# Fitting an antibody to an acidic immunity protein surface

A tyrosine, the second of an adjacent pair, sits at the end of a helix among aspartates. It marks our site on a bacterial colicin/pyocin immunity protein, and our binder is an antibody Fv. None of these binders has been made or tested: structures and binding effects alike are predictions.

Target: MNNKMDRNELIELVKKILDCEGTEEEVDEMISKLEQNVIDPDISDYIYYDDLTPEQIVDKALAYKPILL

Starting antibody: VH: QVQLQQSGPRLVRPSQTLSLTCAISGDSVTGKKVFWSWIRQSPSRGLEWLGRTAYASEWKNDYAVSVKSRITVNPDTSRNQFTLQLNSVTPEDTALYYCARQHLRRPGPGKGYLDYWGQGTLVTVSS VL: QSALTQPASVSGSPGQSITISCTGTSSDIGGNGYVNWYQQHPDKAPKVLLYEDSKRASGVSSRFSGSKSGNTASLTISGLQAEDQADYHCSSFAGGTELVFGGGTKLTVL

Predicted starting complex, target first:
């Protein structure tokens, strides 16, 4: 896939999401884009429920270790 | 239709633990994009948020600074309810207690509003 | 002690418009904190009227409107009716997850 986002791009996307830029549908689209660019299945829970900065959210998601079998 | 039904004792003695229950119908205590909150109301302090719980891969709890040392909010998934425990009460804890659902229409734990409320329970703390 | 400042009381006559203010700081209303408004009739639980500063909750009349500028939010009730006589509470978030309320405003319809 040639559409991976780097750390800074992920942080900027999370900032837009947390600033609630746009309609509910536009924010949901940004969350979907974020979910497509990280492997951590819990990243949206960090966004909705955790009191974290955008940098903390992204770093937590990038530190996720999937089970590879 | 979501409904919140409160129960618990209305008289508590000083130094004891105040314990209230909020039973949920029409939604789940593990529901997405919600927090389950406790609020109290008194003539001297008005409405005062106490704390909340939510499920997101694990249970998350947030408590107001003013009561953080004394409060616990516990979910009960088997009964679809959540409880308030406030330890070491004084007469200043006398208030009308409400449970409420905090609905998150936007991302962020500092978002949302209280869209469904319980009926209220007047708790008196007195000798 | 309320974190947000509201007038203790406001009055108006049927058909008039009234405005209730809610003033906070740069750490709540003046930051990115959304303001919500609740109506509370005597002996009843509060009911949400407005959320996200100005959006009306389901079933709420268009006579209720909200605005926010700087550290101050406003609830405006146009076409005042006797049933609007109630307590009105604003809320916002301070320091992340802490929900804070105004002291409440008693609206009297004369």

Numbering runs sequentially along each chain. Antibody residues carry VH or VL, and unprefixed residues belong to the target.

At the start, CDR-H1 and CDR-H2 surround that tyrosine, Y49, while CDR-H3 reaches toward C20, I47 and Y48. Each candidate is compared with the parent sequence, the best design so far.

## VH S57N/P109A and VL Y34N

Problem: What follows from changing CDR-H2, CDR-H3 and CDR-L1 together?

Solution: Predicted binding is essentially unchanged, so the parent sequence stays. VH N57 keeps serine's hydrogen bond to D42 but not to D45. VH A109 rests against Y49, D50 and D51 as proline did, and VL N34 gives up only a glancing contact with C20.

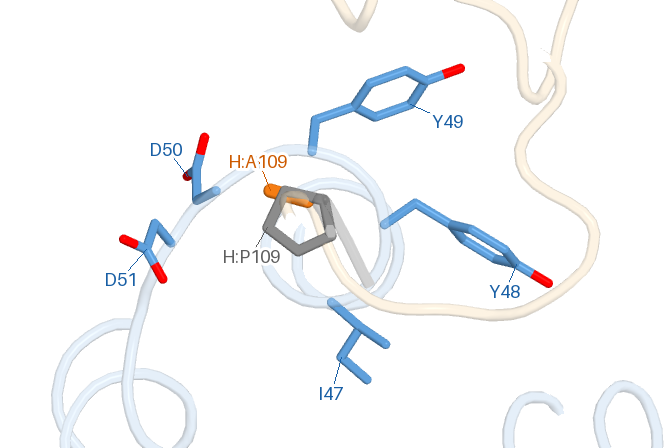
VH P109A near target Y49, D50 and D51, with the old side chain gray, the new one orange and target residues blue. Only one of the repeated predictions is pictured each time, with dashes for its possible hydrogen bonds; some don't hold up in repeat predictions, and the text doesn't count them.

## VH G31N and VL Y34L

Problem: How do replacements in CDR-H1 and CDR-L1 fare?

Solution: The candidate underperforms in silico. VH G31 only grazes Y49, as VL Y34 does C20. The variant cannot be placed reliably, and those faint contacts do not explain the loss.

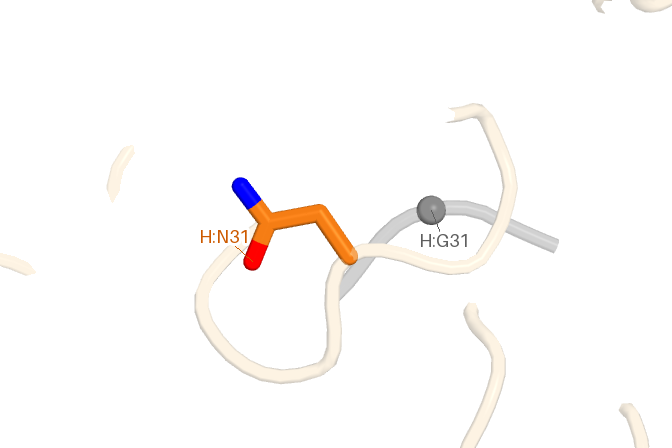
VH G31N, with no target residue close enough to draw.

## VH G108V and VL Y34S/G95K

Problem: What if glycines in CDR-H3 and CDR-L3 gain side chains while a tyrosine shrinks?

Solution: Predicted affinity holds about level. VH V108 loses glycine's backbone hydrogen bond to I47, and neither VL replacement makes a lasting contact. Elsewhere VH S57 releases D45, but VH K32 forms a salt bridge with it and VH V34 gains a backbone hydrogen bond to Y49, perhaps compensating.

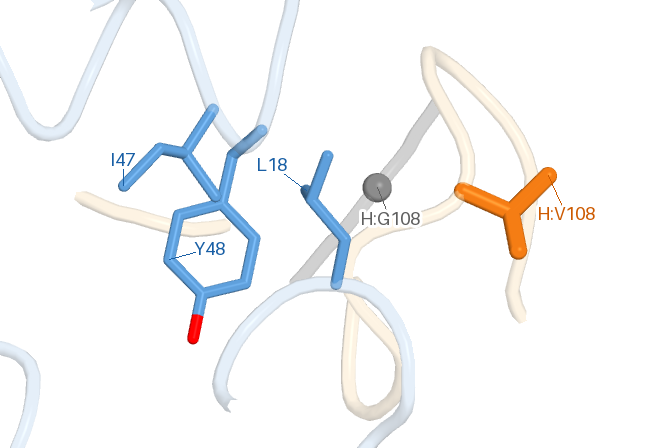
VH G108V beside target L18, I47 and Y48.

## VH K33R/V34T and VL T97V

Problem: What do these modest replacements in CDR-H1 and CDR-L3 do?

Solution: The calculation shows no clear preference. In the parent sequence, VH K33 lies against Y48, VH V34 skims Y49 and VL T97 meets D51. The variant's pose is too uncertain to show whether those contacts survive.

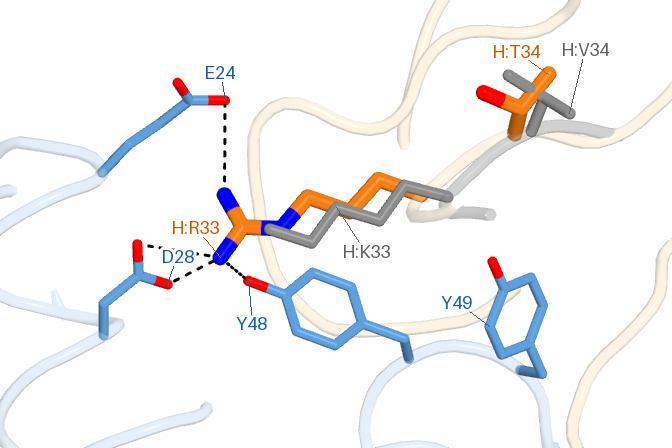
VH K33R/V34T with target E24, D28, Y48 and Y49.

## VH K111R and VL N32H

Problem: Does it matter if CDR-H3 takes an arginine and CDR-L1 a histidine?

Solution: Predicted binding is about the same. VH K111 leans on C20, and VL N32 hardly reaches D19. Arginine preserves a long, positive side chain, which may explain the tolerance, though no dependable pose confirms it.

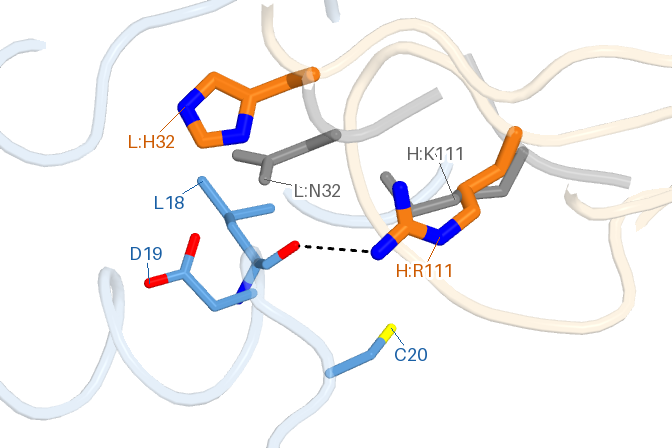
VH K111R and VL N32H near target L18, D19 and C20.

## VL G96N/T97H

Problem: What comes of larger polar side chains in CDR-L3?

Solution: The candidate roughly ties in silico and is not kept. VL H97 retains threonine's contact with D51 and adds a hydrogen bond, while VL N96 finds no steady partner. An extra hydrogen bond need not pay, possibly because both partners must first shed water.

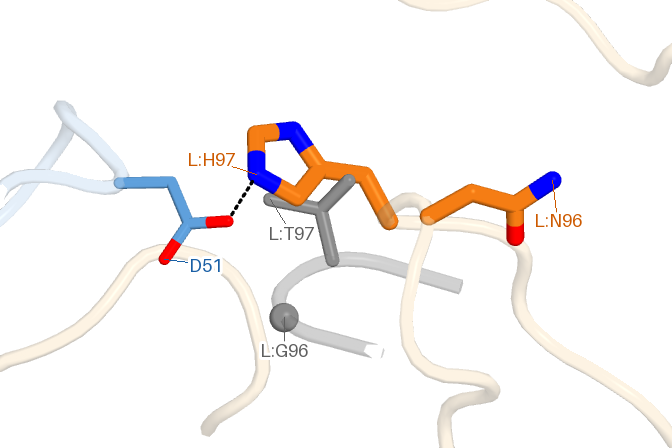
VL G96N/T97H beside target D51.

## VH G108W/P109Y/K111L

Problem: How does a bulkier, more hydrophobic CDR-H3 perform?

Solution: It is disfavored by the calculation. The original residues bond to the I47 backbone and touch Y49, D50, D51 and C20. Large rings may crowd this close-fitting turn, but the variant has no trustworthy pose.

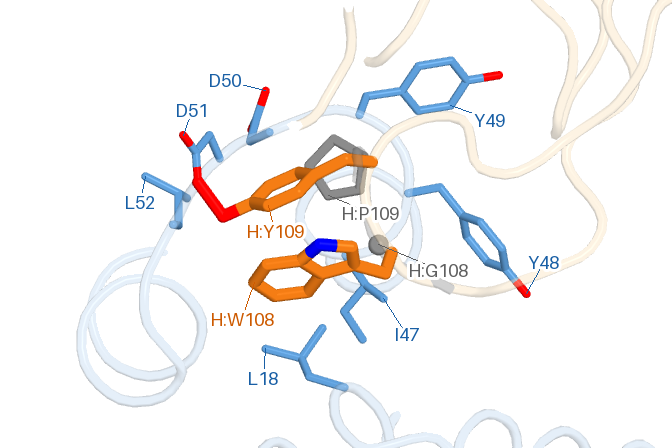
VH G108W/P109Y with target I47, Y48, Y49 and D51.

## VH P107R/P109L

Problem: What happens when both CDR-H3 prolines are replaced?

Solution: Predicted affinity is lower. VH P107 nestles among I17, C20, V27, I47 and Y48, a largely nonpolar patch that plausibly resists a charged arginine. The new geometry is uncertain, and VH P109L may contribute.

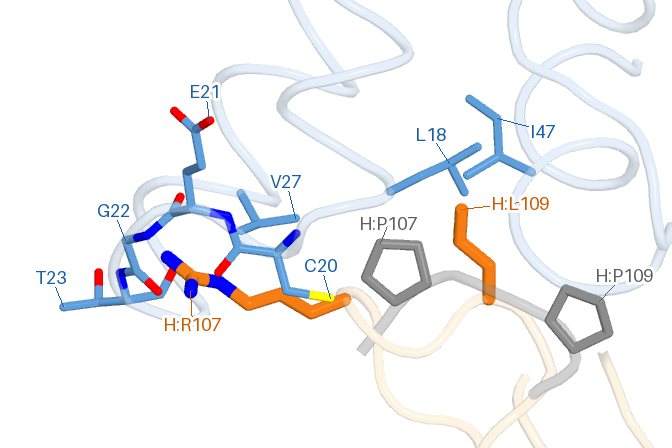
VH P107R/P109L laid onto the parent sequence's pose, near target L18, C20, V27 and I47.

## VH P107R/P109A and VL G95L

Problem: And if that arginine comes with alanine instead, plus a CDR-L3 leucine?

Solution: This too is expected to be a weaker binder. No reliable pose emerges. VH P109A was tolerated earlier and VL G95 only brushes D51, so suspicion falls on VH P107R, although it is not isolated.

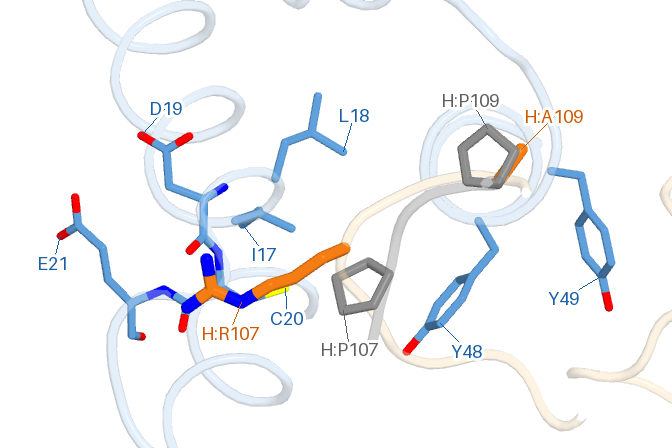
VH P107R/P109A laid onto the parent sequence's pose, near target I17, C20, Y48 and Y49.

## VH F35R/G108A and VL Y34L

Problem: What if two aromatic rings go and a glycine gains a methyl group?

Solution: Predicted binding is reduced. VH F35 sits against Y49, and arginine may be a poor substitute for that ring contact. Without a settled pose, the other replacements remain suspects, including VL Y34L, already seen in a disfavored candidate.

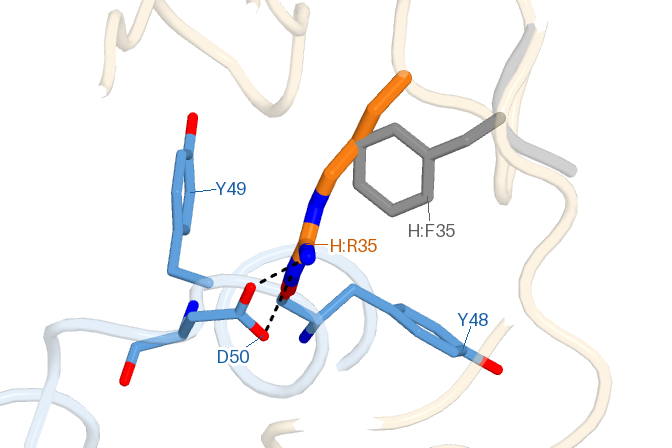
VH F35R with target Y48, Y49 and D50.

## VH K33M/K60F/G108L

Problem: What does a hydrophobic replacement in each VH loop bring?

Solution: The calculation disfavors it. VH K33 contacts Y48, VH K60 pairs with D50 and VH G108 bonds to I47. The new contacts are unclear, but removing positive charges probably suits this acidic surface poorly.

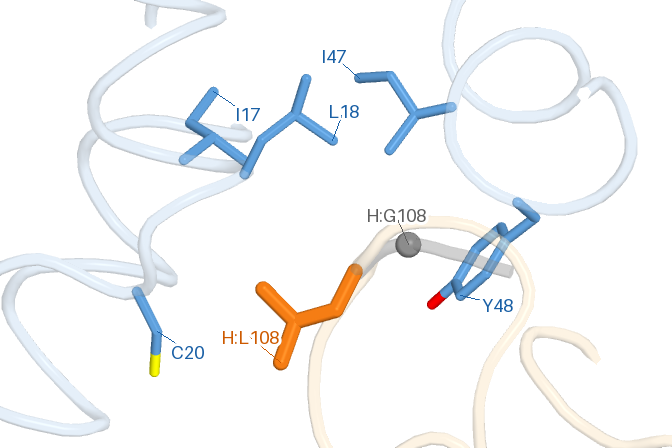
VH G108L near target I17, L18, I47 and Y48.

## VH F35Y and VL K55R

Problem: How do conservative replacements in CDR-H1 and CDR-L2 compare?

Solution: Predicted affinity is higher, and this becomes the parent sequence. VH Y35 keeps the ring contact with Y49. VL R55 hydrogen-bonds to the E21 backbone, whereas lysine merely grazed E24.

Salt bridges also appear from VH K32 to D45 and from VH K33 to E24 and D28, while VH R106 and VH P107 lose some packing. Better charge pairing may outweigh that loss, but neither replacement earns sole credit.

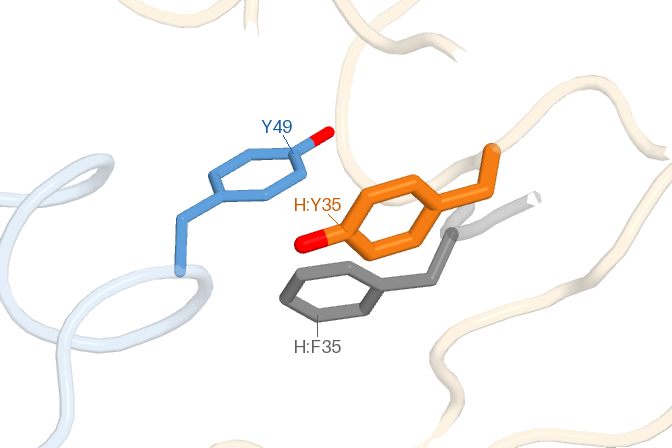
VH F35Y beside target Y49.

## VH A56K/H103R

Problem: What does more positive charge in CDR-H2 and CDR-H3 do?

Solution: Predicted binding is sharply reduced. VH A56 fits against D45 and Y49, and VH H103 hydrogen-bonds to E24. The variant cannot be positioned with confidence, but long side chains may lack room here, however suitable their charge.

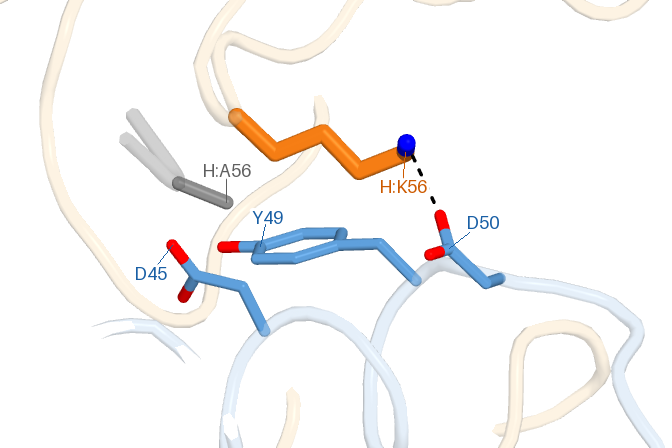
VH A56K with target D45, Y49 and D50.

## VH A54G/S57P

Problem: How does CDR-H2 respond to glycine and proline?

Solution: The candidate underperforms in silico. VH G54 lacks the methyl group that touched Y49. VH P57 still meets D42 but loses serine's hydrogen bonds to D42 and D45, having neither a hydroxyl nor a backbone NH. Either loss could matter.

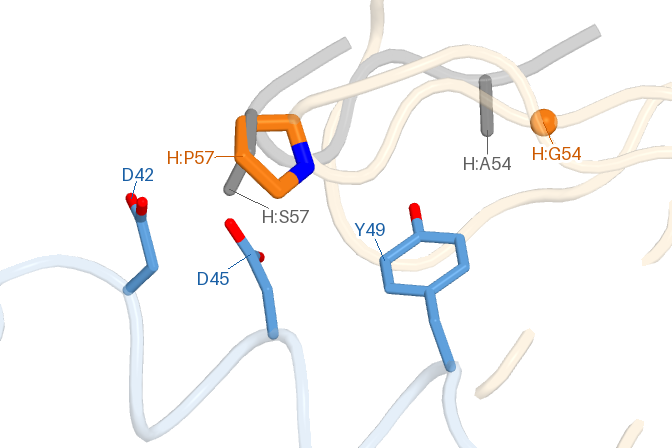
VH A54G/S57P near target D42, D45 and Y49.

## VH K33R/Y35F/H103Y

Problem: What if CDR-H1 takes arginine and regains phenylalanine while CDR-H3 takes tyrosine?

Solution: The combination is favored by the calculation and is carried forward. VH R33 keeps lysine's contacts with D28, Y48 and Y49 but loses the E24 salt bridge. VH F35 still meets Y49, and VH Y103 gives up histidine's hydrogen bond to E24.

Meanwhile VH L104 settles against Y48, and VH R106 shifts its hydrogen bonding to the D19 backbone. This CDR-H3 rearrangement may supply the gain, which the replaced residues' own contacts do not explain.

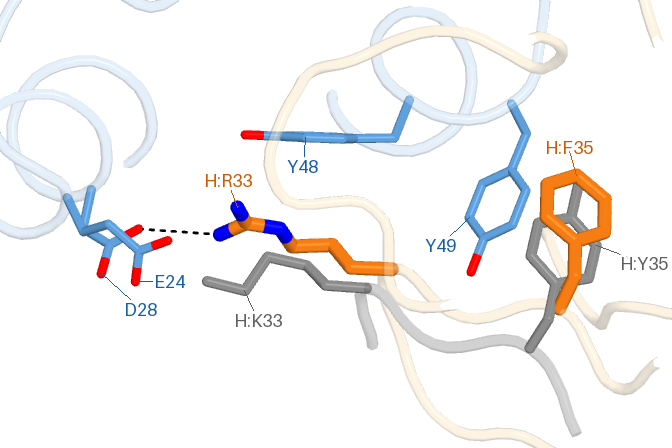
VH K33R/Y35F with target E24, D28, Y48 and Y49.

## VH Y103N/P107V

Problem: What follows from asparagine and valine in CDR-H3?

Solution: The candidate is expected to be a far weaker binder. VH Y103 scarcely reaches E24, whereas VH P107 now fits against L18, I47 and Y48. Valine is also nonpolar, so proline's shape or rigidity may count. With no reliable pose, VH Y103N cannot be excluded.

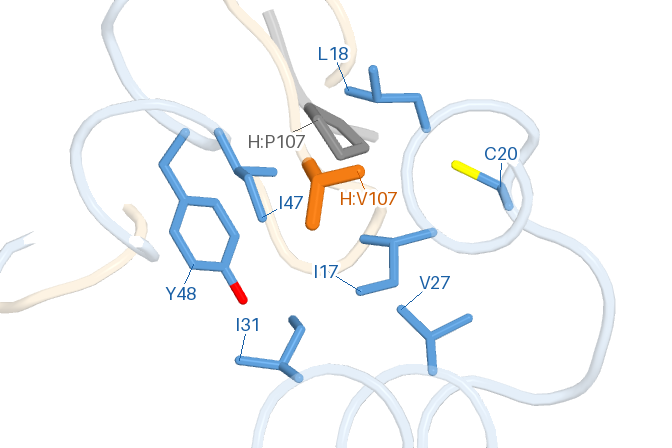
VH P107V among target I17, L18, V27, I47 and Y48.

## VH F35Y/K60R

Problem: What happens when tyrosine returns to CDR-H1 alongside a CDR-H2 arginine?

Solution: Predicted binding is improved, and both replacements are kept. VH Y35 stays against Y49. VH R60 preserves the D50 salt bridge while dropping lysine's contact with Y49, and VH S57 gains a hydrogen bond to D45. Favored candidates have swapped the ring in both directions, so a better-seated CDR-H2 is a plausible, unproven explanation.

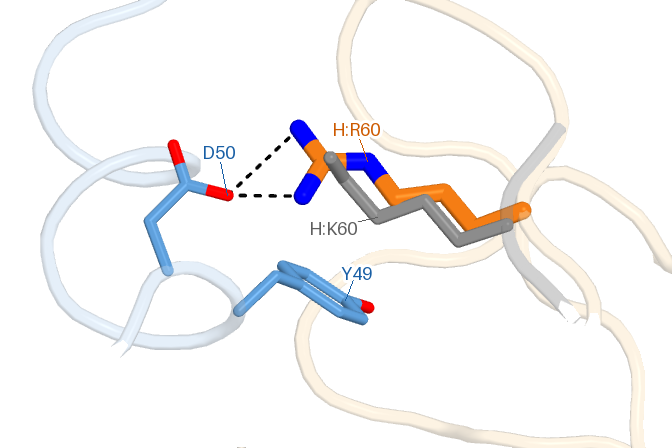
VH K60R beside target Y49 and D50.

## What this target wants

That last candidate is the best overall, with predicted binding far better than the start's. It carries VH K33R/F35Y/K60R/H103Y and VL K55R, and its interface is modelled with moderate confidence.

Final antibody: VH: QVQLQQSGPRLVRPSQTLSLTCAISGDSVTGKRVYWSWIRQSPSRGLEWLGRTAYASEWRNDYAVSVKSRITVNPDTSRNQFTLQLNSVTPEDTALYYCARQYLRRPGPGKGYLDYWGQGTLVTVSS VL: QSALTQPASVSGSPGQSITISCTGTSSDIGGNGYVNWYQQHPDKAPKVLLYEDSRRASGVSSRFSGSKSGNTASLTISGLQAEDQADYHCSSFAGGTELVFGGGTKLTVL

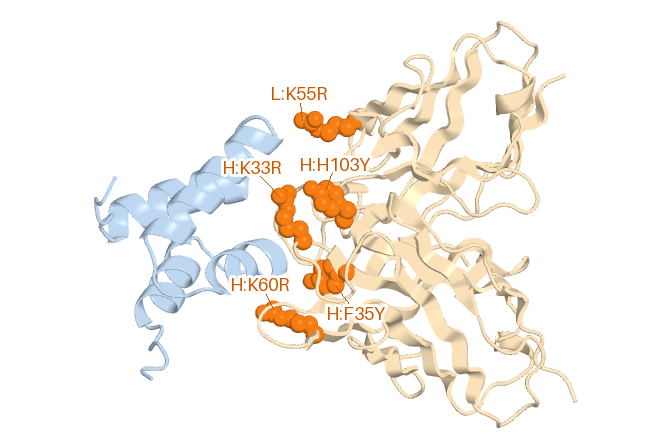
The final complex, with the target pale blue, the binder pale orange and side chains that differ from the start as orange spheres.

The predictions favor surrounding Y49 with an aromatic ring at VH 35 and small alanines at VH 54 and VH 56. They favor positive side chains placed to reach the acids: VH K32 for D45, VH R33 for E24 and D28, and VH R60 for D50, with VH S57 donating hydrogen bonds to D42 and D45. In CDR-H3, VH L104 covers both target tyrosines, VH P107 fills the nonpolar patch and VH G108 bonds to the Y48 backbone, although valine is tolerated there in one combination.

Judging from combined replacements, the predictions disfavor losing VH P107, crowding its turn with large rings, exchanging interface lysines for hydrophobic residues, and putting a long charged side chain where alanine fits snugly.